Designing an antibody Fv against a DUF1905 domain-containing protein

The target, a DUF1905 domain-containing protein from the Terrabacteria group: MQLVVEGEIFYWRGPAPWHFVAVPPAEAAEIHAVAGAVTYGWGMIPASVHLDRDGATTTWTTSLWPKDGTFIVPIKKAVQDSHELDVGDVLTLRLDIGG

The starting Fv: VH: QVQLVQSGAEVKKPGASVKVSCKASGYTSTFYSDNWVRQAPRQGLEWMGMINPEFGVTRYAQKFKDRVTMTRDTSTSTVYMELSSLRSEDTAVYYCARGDASEFFGALVYWGQGTLVTVSS VL: DIVMTQTPLSLSVTPGQPASISCRSSESDEFNDDFQLLYWYLHKPGQPPQLLIYLASIRASGVPDRFSGSGSGTDFTLKISRVEAEDVGVYYCMQPGFYSPTFGGGTKVEIK

Predicted complex (target, then binder):
Amino acid sequence: MQLVVEGEIFYWRGPAPWHFVAVPPAEAAEIHAVAGAVTYGWGMIPASVHLDRDGATTTWTTSLWPKDGTFIVPIKKAVQDSHELDVGDVLTLRLDIGG
Amino acid sequence: QVQLVQSGAEVKKPGASVKVSCKASGYTSTFYSDNWVRQAPRQGLEWMGMINPEFGVTRYAQKFKDRVTMTRDTSTSTVYMELSSLRSEDTAVYYCARGDASEFFGALVYWGQGTLVTVSS
Amino acid sequence: DIVMTQTPLSLSVTPGQPASISCRSSESDEFNDDFQLLYWYLHKPGQPPQLLIYLASIRASGVPDRFSGSGSGTDFTLKISRVEAEDVGVYYCMQPGFYSPTFGGGTKVEIK
Repeated sequence: MQLVVEGEIFYWRGPAPWHFVAVPPAEAAEIHAVAGAVTYGWGMIPASVHLDRDGATTTWTTSLWPKDGTFIVPIKKAVQDSHELDVGDVLTLRLDIGG
Repeated sequence: QVQLVQSGAEVKKPGASVKVSCKASGYTSTFYSDNWVRQAPRQGLEWMGMINPEFGVTRYAQKFKDRVTMTRDTSTSTVYMELSSLRSEDTAVYYCARGDASEFFGALVYWGQGTLVTVSS
Repeated sequence: DIVMTQTPLSLSVTPGQPASISCRSSESDEFNDDFQLLYWYLHKPGQPPQLLIYLASIRASGVPDRFSGSGSGTDFTLKISRVEAEDVGVYYCMQPGFYSPTFGGGTKVEIK
């Protein structure tokens, strides 16, 4: 499954403080529809993330975390540094799930 | 507050099968797994496999894949672990444990009381 | 499968003294570049295992602050700053794994 997710970087101060982008409701519903087929059973969903920004494509792997009825995408530290990302920046991410 | 209640102790002969139940109450997430972990006498904890009861998806440890089957009954919120072709080495306490990615990032937080299975001739 | 190796296999500790337990994984978890999905459990006789630490360093609810976890990559440590009688049991590290969770072999902590 491939999805395009647009969202603002936020900092979650929960038990694992980090920078994330939330998956919007429509895309979250698509992920929910396939979750049983793509999860590895812990409830996290493995994904490849692609960011086209500053004339480059940056790709990393992560797990989508279920939170507040949707999923949140952790933004890799190296990616934050490469693109000088900060809270409030809007990212467009291409997600590859299950493939 | 999830509670997991397991079926009672069992005594089996080698070559038999055992089916242990684990009944859950108090849960509302779809991103959880019910795991089976055993401990033989003087041994460590050993993960056997898991089931996501919402989707019926299972994964088994390689050691047990040919002898274990995990199933669910969604109408009673119960999962089952069946171990076949029992050997004396299968004598252990069997635990069900729930991990939920939305809580504690998938850690096995909720544990059943354990079920002693004794395999003896 | 990822192999989790714990050292030492056992500790005999005078009450009030510190204890330290090491856990090493055979592979780094590539899905965990920025997070350390490593958990610590205490298994006391006659009780089910109890979660102590999640994400390598975060204490579970109700766990005393004398317990602390640290580490990254393949090397992790659980420390007890002052061992008490109630801390006796076998300590396990666990990685949740992408496909197969695995436990370390355990470290037995006793009072001498």

The site centres on a target loop running from Thr39 to Met44, which presents Tyr40 and Trp42 among glycines. His32, Pro66 and Phe71 face the heavy chain, Trp18 and Lys76 face the light chain, and both chains meet Trp65. Binder residues are always marked heavy or light, and unmarked residues are the target's. Numbering is sequential along each chain.

None of these binders has been made or assayed, so every structure and outcome is a prediction. Each mutant is built on and compared with the running best, initially the starting Fv.

1. Swapping heavy serine 33 to aspartate and light phenylalanine 98 to methionine gives a mutant that underperforms in silico. Beforehand, heavy Ser33 grazes Gly41 and Trp42, while light Phe98 rests on Tyr40 and Pro46. The mutant cannot be placed reliably, so a penalty for putting charge beside this loop is only a conjecture.

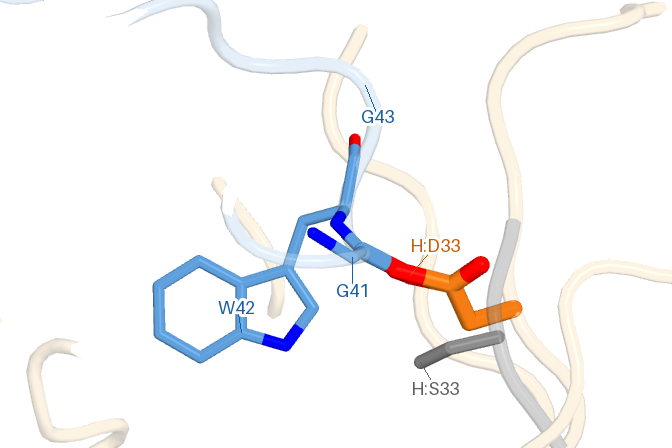
Heavy serine 33 (gray) to aspartate (orange), with the target's Gly41, Trp42 and Gly43 in blue. These views use one predicted model apiece and draw its polar contacts as dashes; the text counts only contacts that most of the models share.

2. With heavy phenylalanine 31 and light tyrosine 54 both changed to glutamate, the design underperforms in silico. Heavy Phe31 lies among His32, Ala35, Gly43, Pro66 and Phe71, and light Tyr54 covers Pro15. Carboxylates probably suit these largely nonpolar surfaces poorly, although the mutant's binding geometry is uncertain.

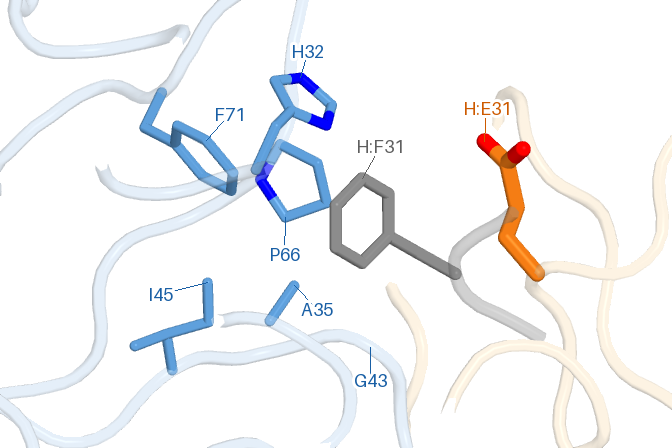
Heavy phenylalanine 31 to glutamate, overlaid on the earlier pose near His32, Pro66 and Phe71.

3. Heavy phenylalanine 55 to tyrosine, light phenylalanine 98 to proline and light proline 101 to alanine together outperform the start in silico. Heavy Tyr55 stays on Ala35 and Gly36, and light Pro98 keeps Tyr40 but releases Pro46. Light Ala101 leaves Trp42, which light Leu37 now reaches. These contacts do not clearly explain the gain. All three swaps enter the running best.

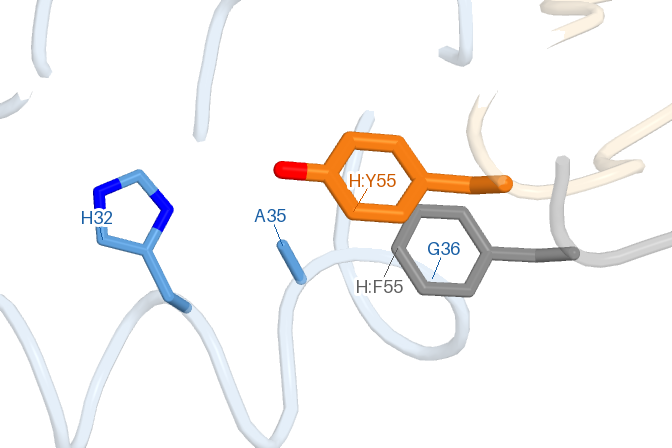
Heavy phenylalanine 55 to tyrosine, beside His32, Ala35 and Gly36.

4. The next mutant takes heavy arginine 59 to isoleucine, heavy serine 102 to tyrosine and light proline 98 to lysine, and it underperforms in silico. Heavy Tyr102 spreads onto Pro66 and Lys67, and light Lys98 retains Tyr40. Isoleucine, however, cannot reproduce the hydrogen bond from heavy Arg59 to the Thr39 backbone, a loss that may outweigh the added packing.

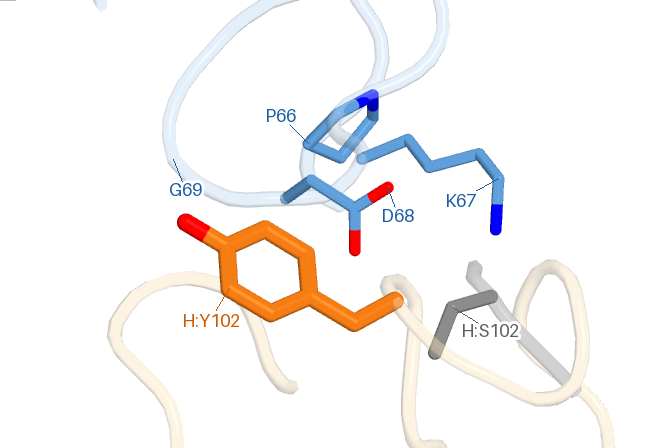
Heavy serine 102 to tyrosine, near Pro66, Lys67 and Asp68.

5. Changing heavy alanine 101 to leucine and heavy phenylalanine 104 to tyrosine leaves performance in silico about level. Heavy Leu101 keeps Pro66 and trades Gly43 for Trp42, while neither ring at heavy 104 engages the target consistently. Heavy Glu54 gains a hydrogen bond to His32 as heavy Asn52 loses its bond to Gly41, perhaps an even exchange. Neither swap is kept.

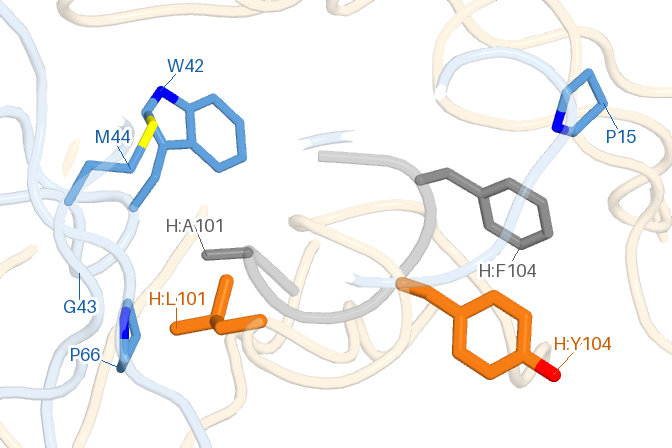
Heavy alanine 101 to leucine and heavy phenylalanine 104 to tyrosine, with Pro15, Trp42 and Pro66.

6. A mutant combining heavy phenylalanine 31 to lysine, heavy alanine 101 to leucine and light aspartate 29 to alanine underperforms severely in silico. No dependable complex emerges. The leucine is tolerated in mutant 5 and light Asp29 has no regular target partner, so suspicion falls, without proof, on replacing the ring that meets His32, Pro66 and Phe71 with lysine.

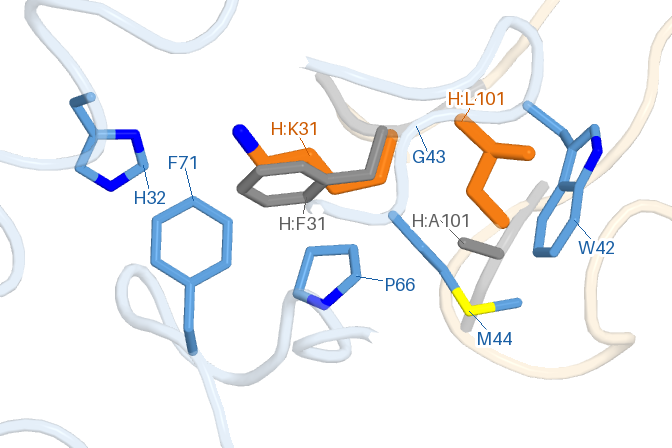
Heavy alanine 101 to leucine and heavy phenylalanine 31 to lysine, with His32, Trp42, Pro66 and Phe71.

7. Heavy valine 57 goes to isoleucine, heavy arginine 59 to lysine and light aspartate 34 to asparagine; the result underperforms in silico. The heavy swaps preserve their respective contacts with Gly36 and Thr39. Light Asn34 holds Trp18 but loses Lys76 and the hydrogen bond to the Lys77 backbone. A neutral amide may suit this basic stretch less well than a carboxylate.

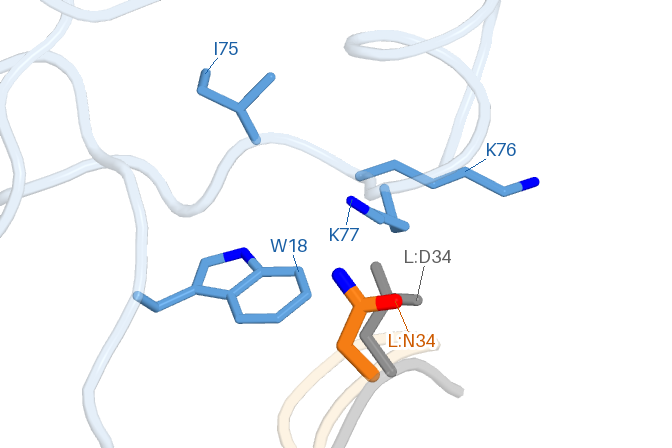
Light aspartate 34 to asparagine, beside Trp18, Lys76 and Lys77.

8. The combination of heavy phenylalanine 31 to arginine, light phenylalanine 35 to asparagine and light glycine 97 to leucine roughly matches the running best in silico and is not adopted. Heavy Arg31 only brushes His32 and Gly69, and light Asn35 keeps Trp65 without Trp18 or Pro74. Light Asp34 also loses its bond to Lys77. New packing of light Leu97 on Tyr40, and of light Leu37 on Met44 and Trp65, may compensate.

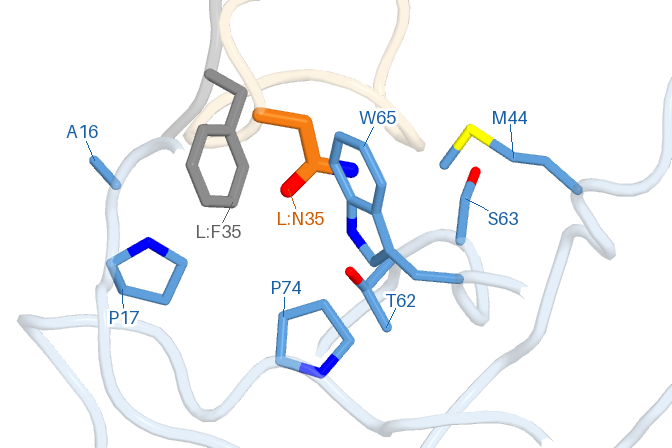
Light phenylalanine 35 to asparagine, with Met44, Trp65 and Pro74.

9. Swapping heavy serine 33 to threonine and light phenylalanine 35 to isoleucine makes little difference in silico. Heavy Thr33 still meets Trp42, and light Ile35 inherits the ring's contacts with Trp18, Trp65 and Pro74. An aliphatic side chain apparently suffices on this hydrophobic patch. The running best stands.

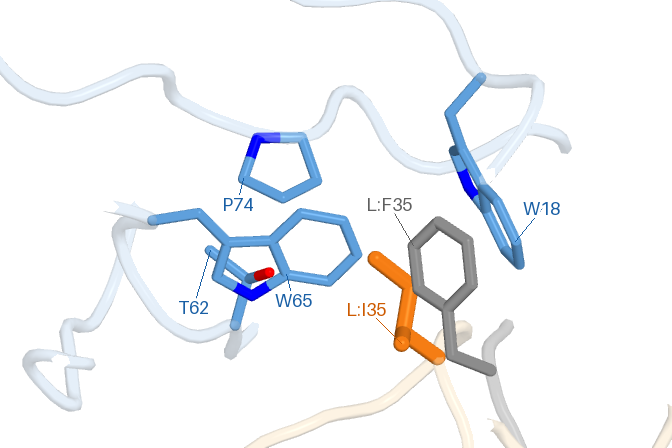
Light phenylalanine 35 to isoleucine, among Trp18, Trp65 and Pro74.

10. Heavy phenylalanine 31 to aspartate, paired with light tyrosine 54 to valine, underperforms in silico. Heavy Asp31 retains Pro66 but loses His32 and Phe71, and light Val54 scarcely reaches Pro15. As in mutant 2, both rings go at once, so their contributions cannot be separated.

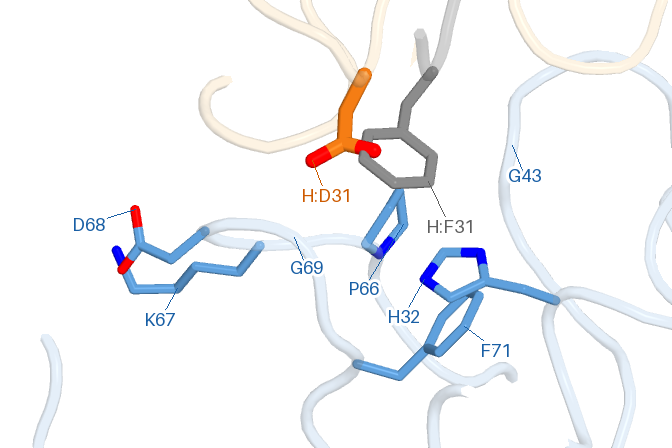
Heavy phenylalanine 31 to aspartate, near His32, Pro66 and Phe71.

11. When heavy methionine 50 goes to tyrosine and light glutamate 30 to leucine, the mutant underperforms in silico. Heavy Tyr50 stays on Gly41 and adds a hydrogen bond to the Tyr40 backbone. Light Leu30, though, lacks its predecessor's backbone bond to Thr61, and light Phe31 moves from Pro46 and Thr61 to Tyr40. The cost could lie in that lost bond or in accommodating the bulkier tyrosine.

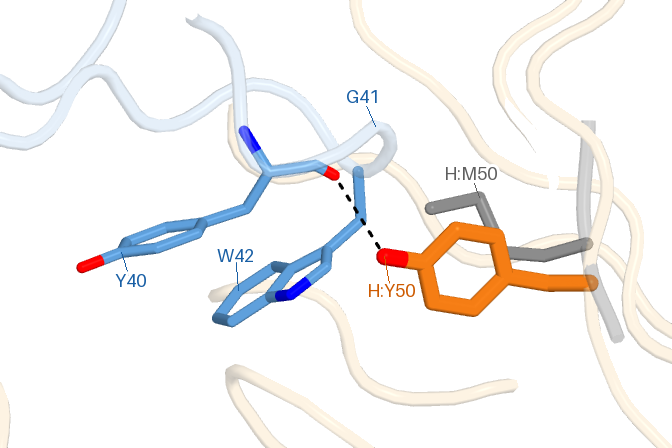
Heavy methionine 50 to tyrosine, beside Tyr40, Gly41 and Trp42.

12. Together, heavy phenylalanine 104 to tyrosine, light aspartate 34 to glutamate and light phenylalanine 35 to isoleucine underperform in silico. Light Glu34 preserves the aspartate's contacts, including the bond to Lys77, but light Ile35 misses Pro74 and light Phe31 leaves Pro46 and Thr61. Since the other swaps are tolerated in mutants 5 and 9, the longer acid may be displacing its own loop.

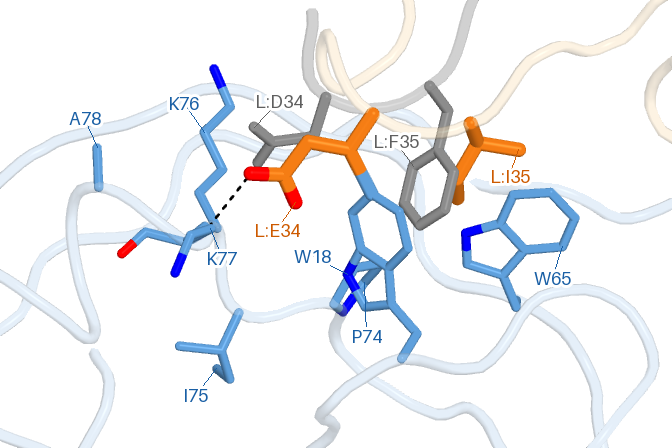
Light aspartate 34 to glutamate and light phenylalanine 35 to isoleucine, with Trp18, Trp65, Lys76 and Lys77.

13. With light serine 57 and light proline 96 both changed to leucine, the design outperforms the running best in silico by a wide margin. Light Leu57 lies against Trp18, where serine makes no lasting contact, and light Leu96 settles on Trp42, which proline only skims. Heavy Trp47 also reaches Trp42 as light Leu37 leaves it. Burying more of these indole rings plausibly explains the gain, though neither leucine is tested alone. Both are carried forward.

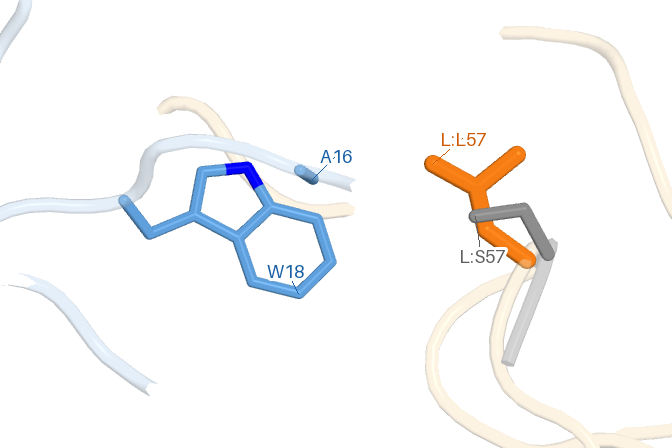
Light serine 57 to leucine near Ala16 and Trp18, with the old binder overlaid on the new pose.

14. Changing heavy phenylalanine 105 to glutamate and light leucine 57 to isoleucine yields a mutant that underperforms in silico. Light Ile57 keeps Trp18 and adds Pro15. Heavy Glu105 forms a salt bridge with Lys67, but heavy Glu103 loses its own. The bridge thus merely changes hands, while an acid replaces a ring against Trp12 and Trp65, probably a poor trade.

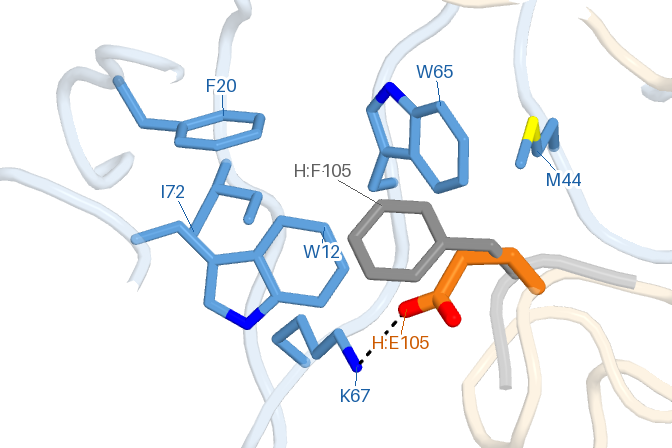
Heavy phenylalanine 105 to glutamate, among Trp12, Trp65 and Lys67.

15. This mutant takes heavy arginine 59 to isoleucine, heavy phenylalanine 105 to tyrosine and light aspartate 33 to leucine, and underperforms in silico. Heavy Tyr105 remains on Trp12 and Trp65. Heavy Ile59 forfeits the arginine's bond to the Tyr40 backbone, and light Leu33 exchanges a hydrogen bond to Thr62 for contact with Trp65. As in mutant 4, extra packing seems not to repay lost polar bonds.

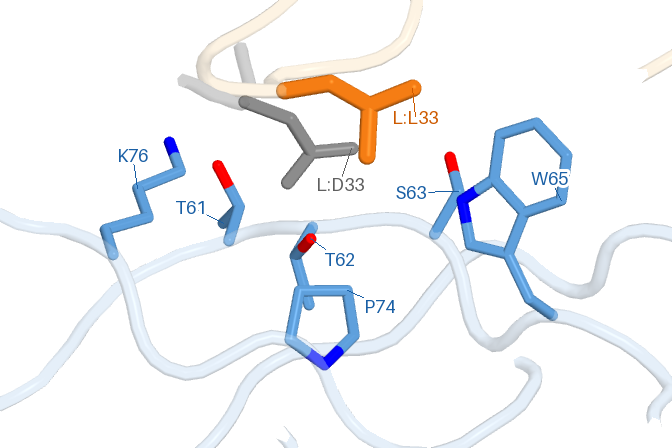
Light aspartate 33 to leucine, near Thr62, Trp65 and Lys76.

16. Light aspartate 34 to tryptophan with light tyrosine 99 to isoleucine underperforms sharply in silico. Light Trp34 touches Lys76 but makes no bond to Lys77, light Ile99 gives up Tyr40, and neighbouring light Pro98 loses its backbone bond to Trp42. Disturbing two light-chain loops at once may account for the size of the drop.

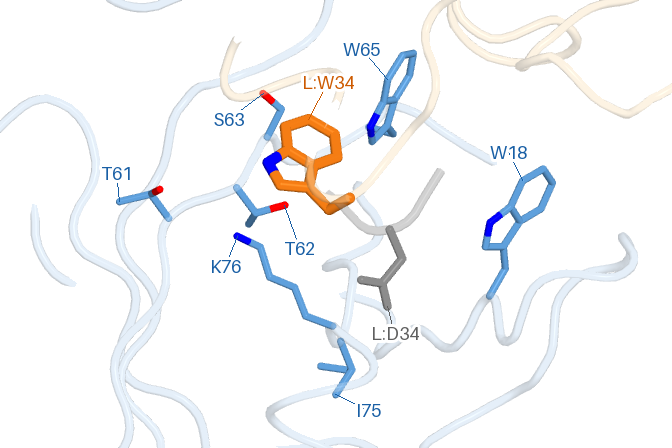
Light aspartate 34 to tryptophan, with Trp18, Trp65 and Lys76.

The overall best is mutant 13: VH: QVQLVQSGAEVKKPGASVKVSCKASGYTSTFYSDNWVRQAPRQGLEWMGMINPEYGVTRYAQKFKDRVTMTRDTSTSTVYMELSSLRSEDTAVYYCARGDASEFFGALVYWGQGTLVTVSS VL: DIVMTQTPLSLSVTPGQPASISCRSSESDEFNDDFQLLYWYLHKPGQPPQLLIYLALIRASGVPDRFSGSGSGTDFTLKISRVEAEDVGVYYCMQLGPYSATFGGGTKVEIK

It carries heavy Tyr55 with light Leu57, light Leu96, light Pro98 and light Ala101. It far outperforms the start in silico, and its interface is predicted with moderate confidence.

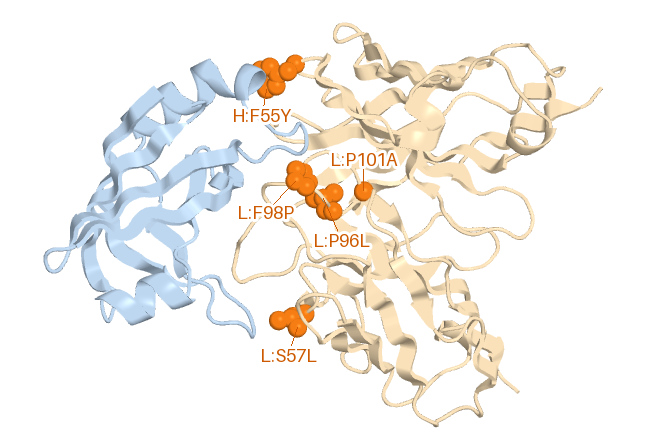
The final complex, with the target pale blue, the binder pale orange and side chains that differ from the start as orange spheres.

Against this target, the predictions favor hydrophobic cover for its aromatic residues. Leucines at light 57 and light 96 meet Trp18 and Trp42, heavy Phe105 spans Trp12 and Trp65, and light Pro98 and light Tyr99 rest on Tyr40. Light 35 appears more permissive, accepting isoleucine or even asparagine in some combinations. Phenylalanine is the safest choice at heavy 31, against Pro66 and Phe71, although one arginine mutant holds level.

Around this core, the predictions favor keeping arginine at heavy 59, bonded to the backbone near Tyr40, and aspartate at light 34, beside Lys76 and Lys77. Every mutant replacing either underperforms, even with similar chemistry, though always alongside other swaps. The changes to avoid, on the same computed evidence, are acids in place of interface rings and hydrophobic side chains in place of established hydrogen-bonding ones.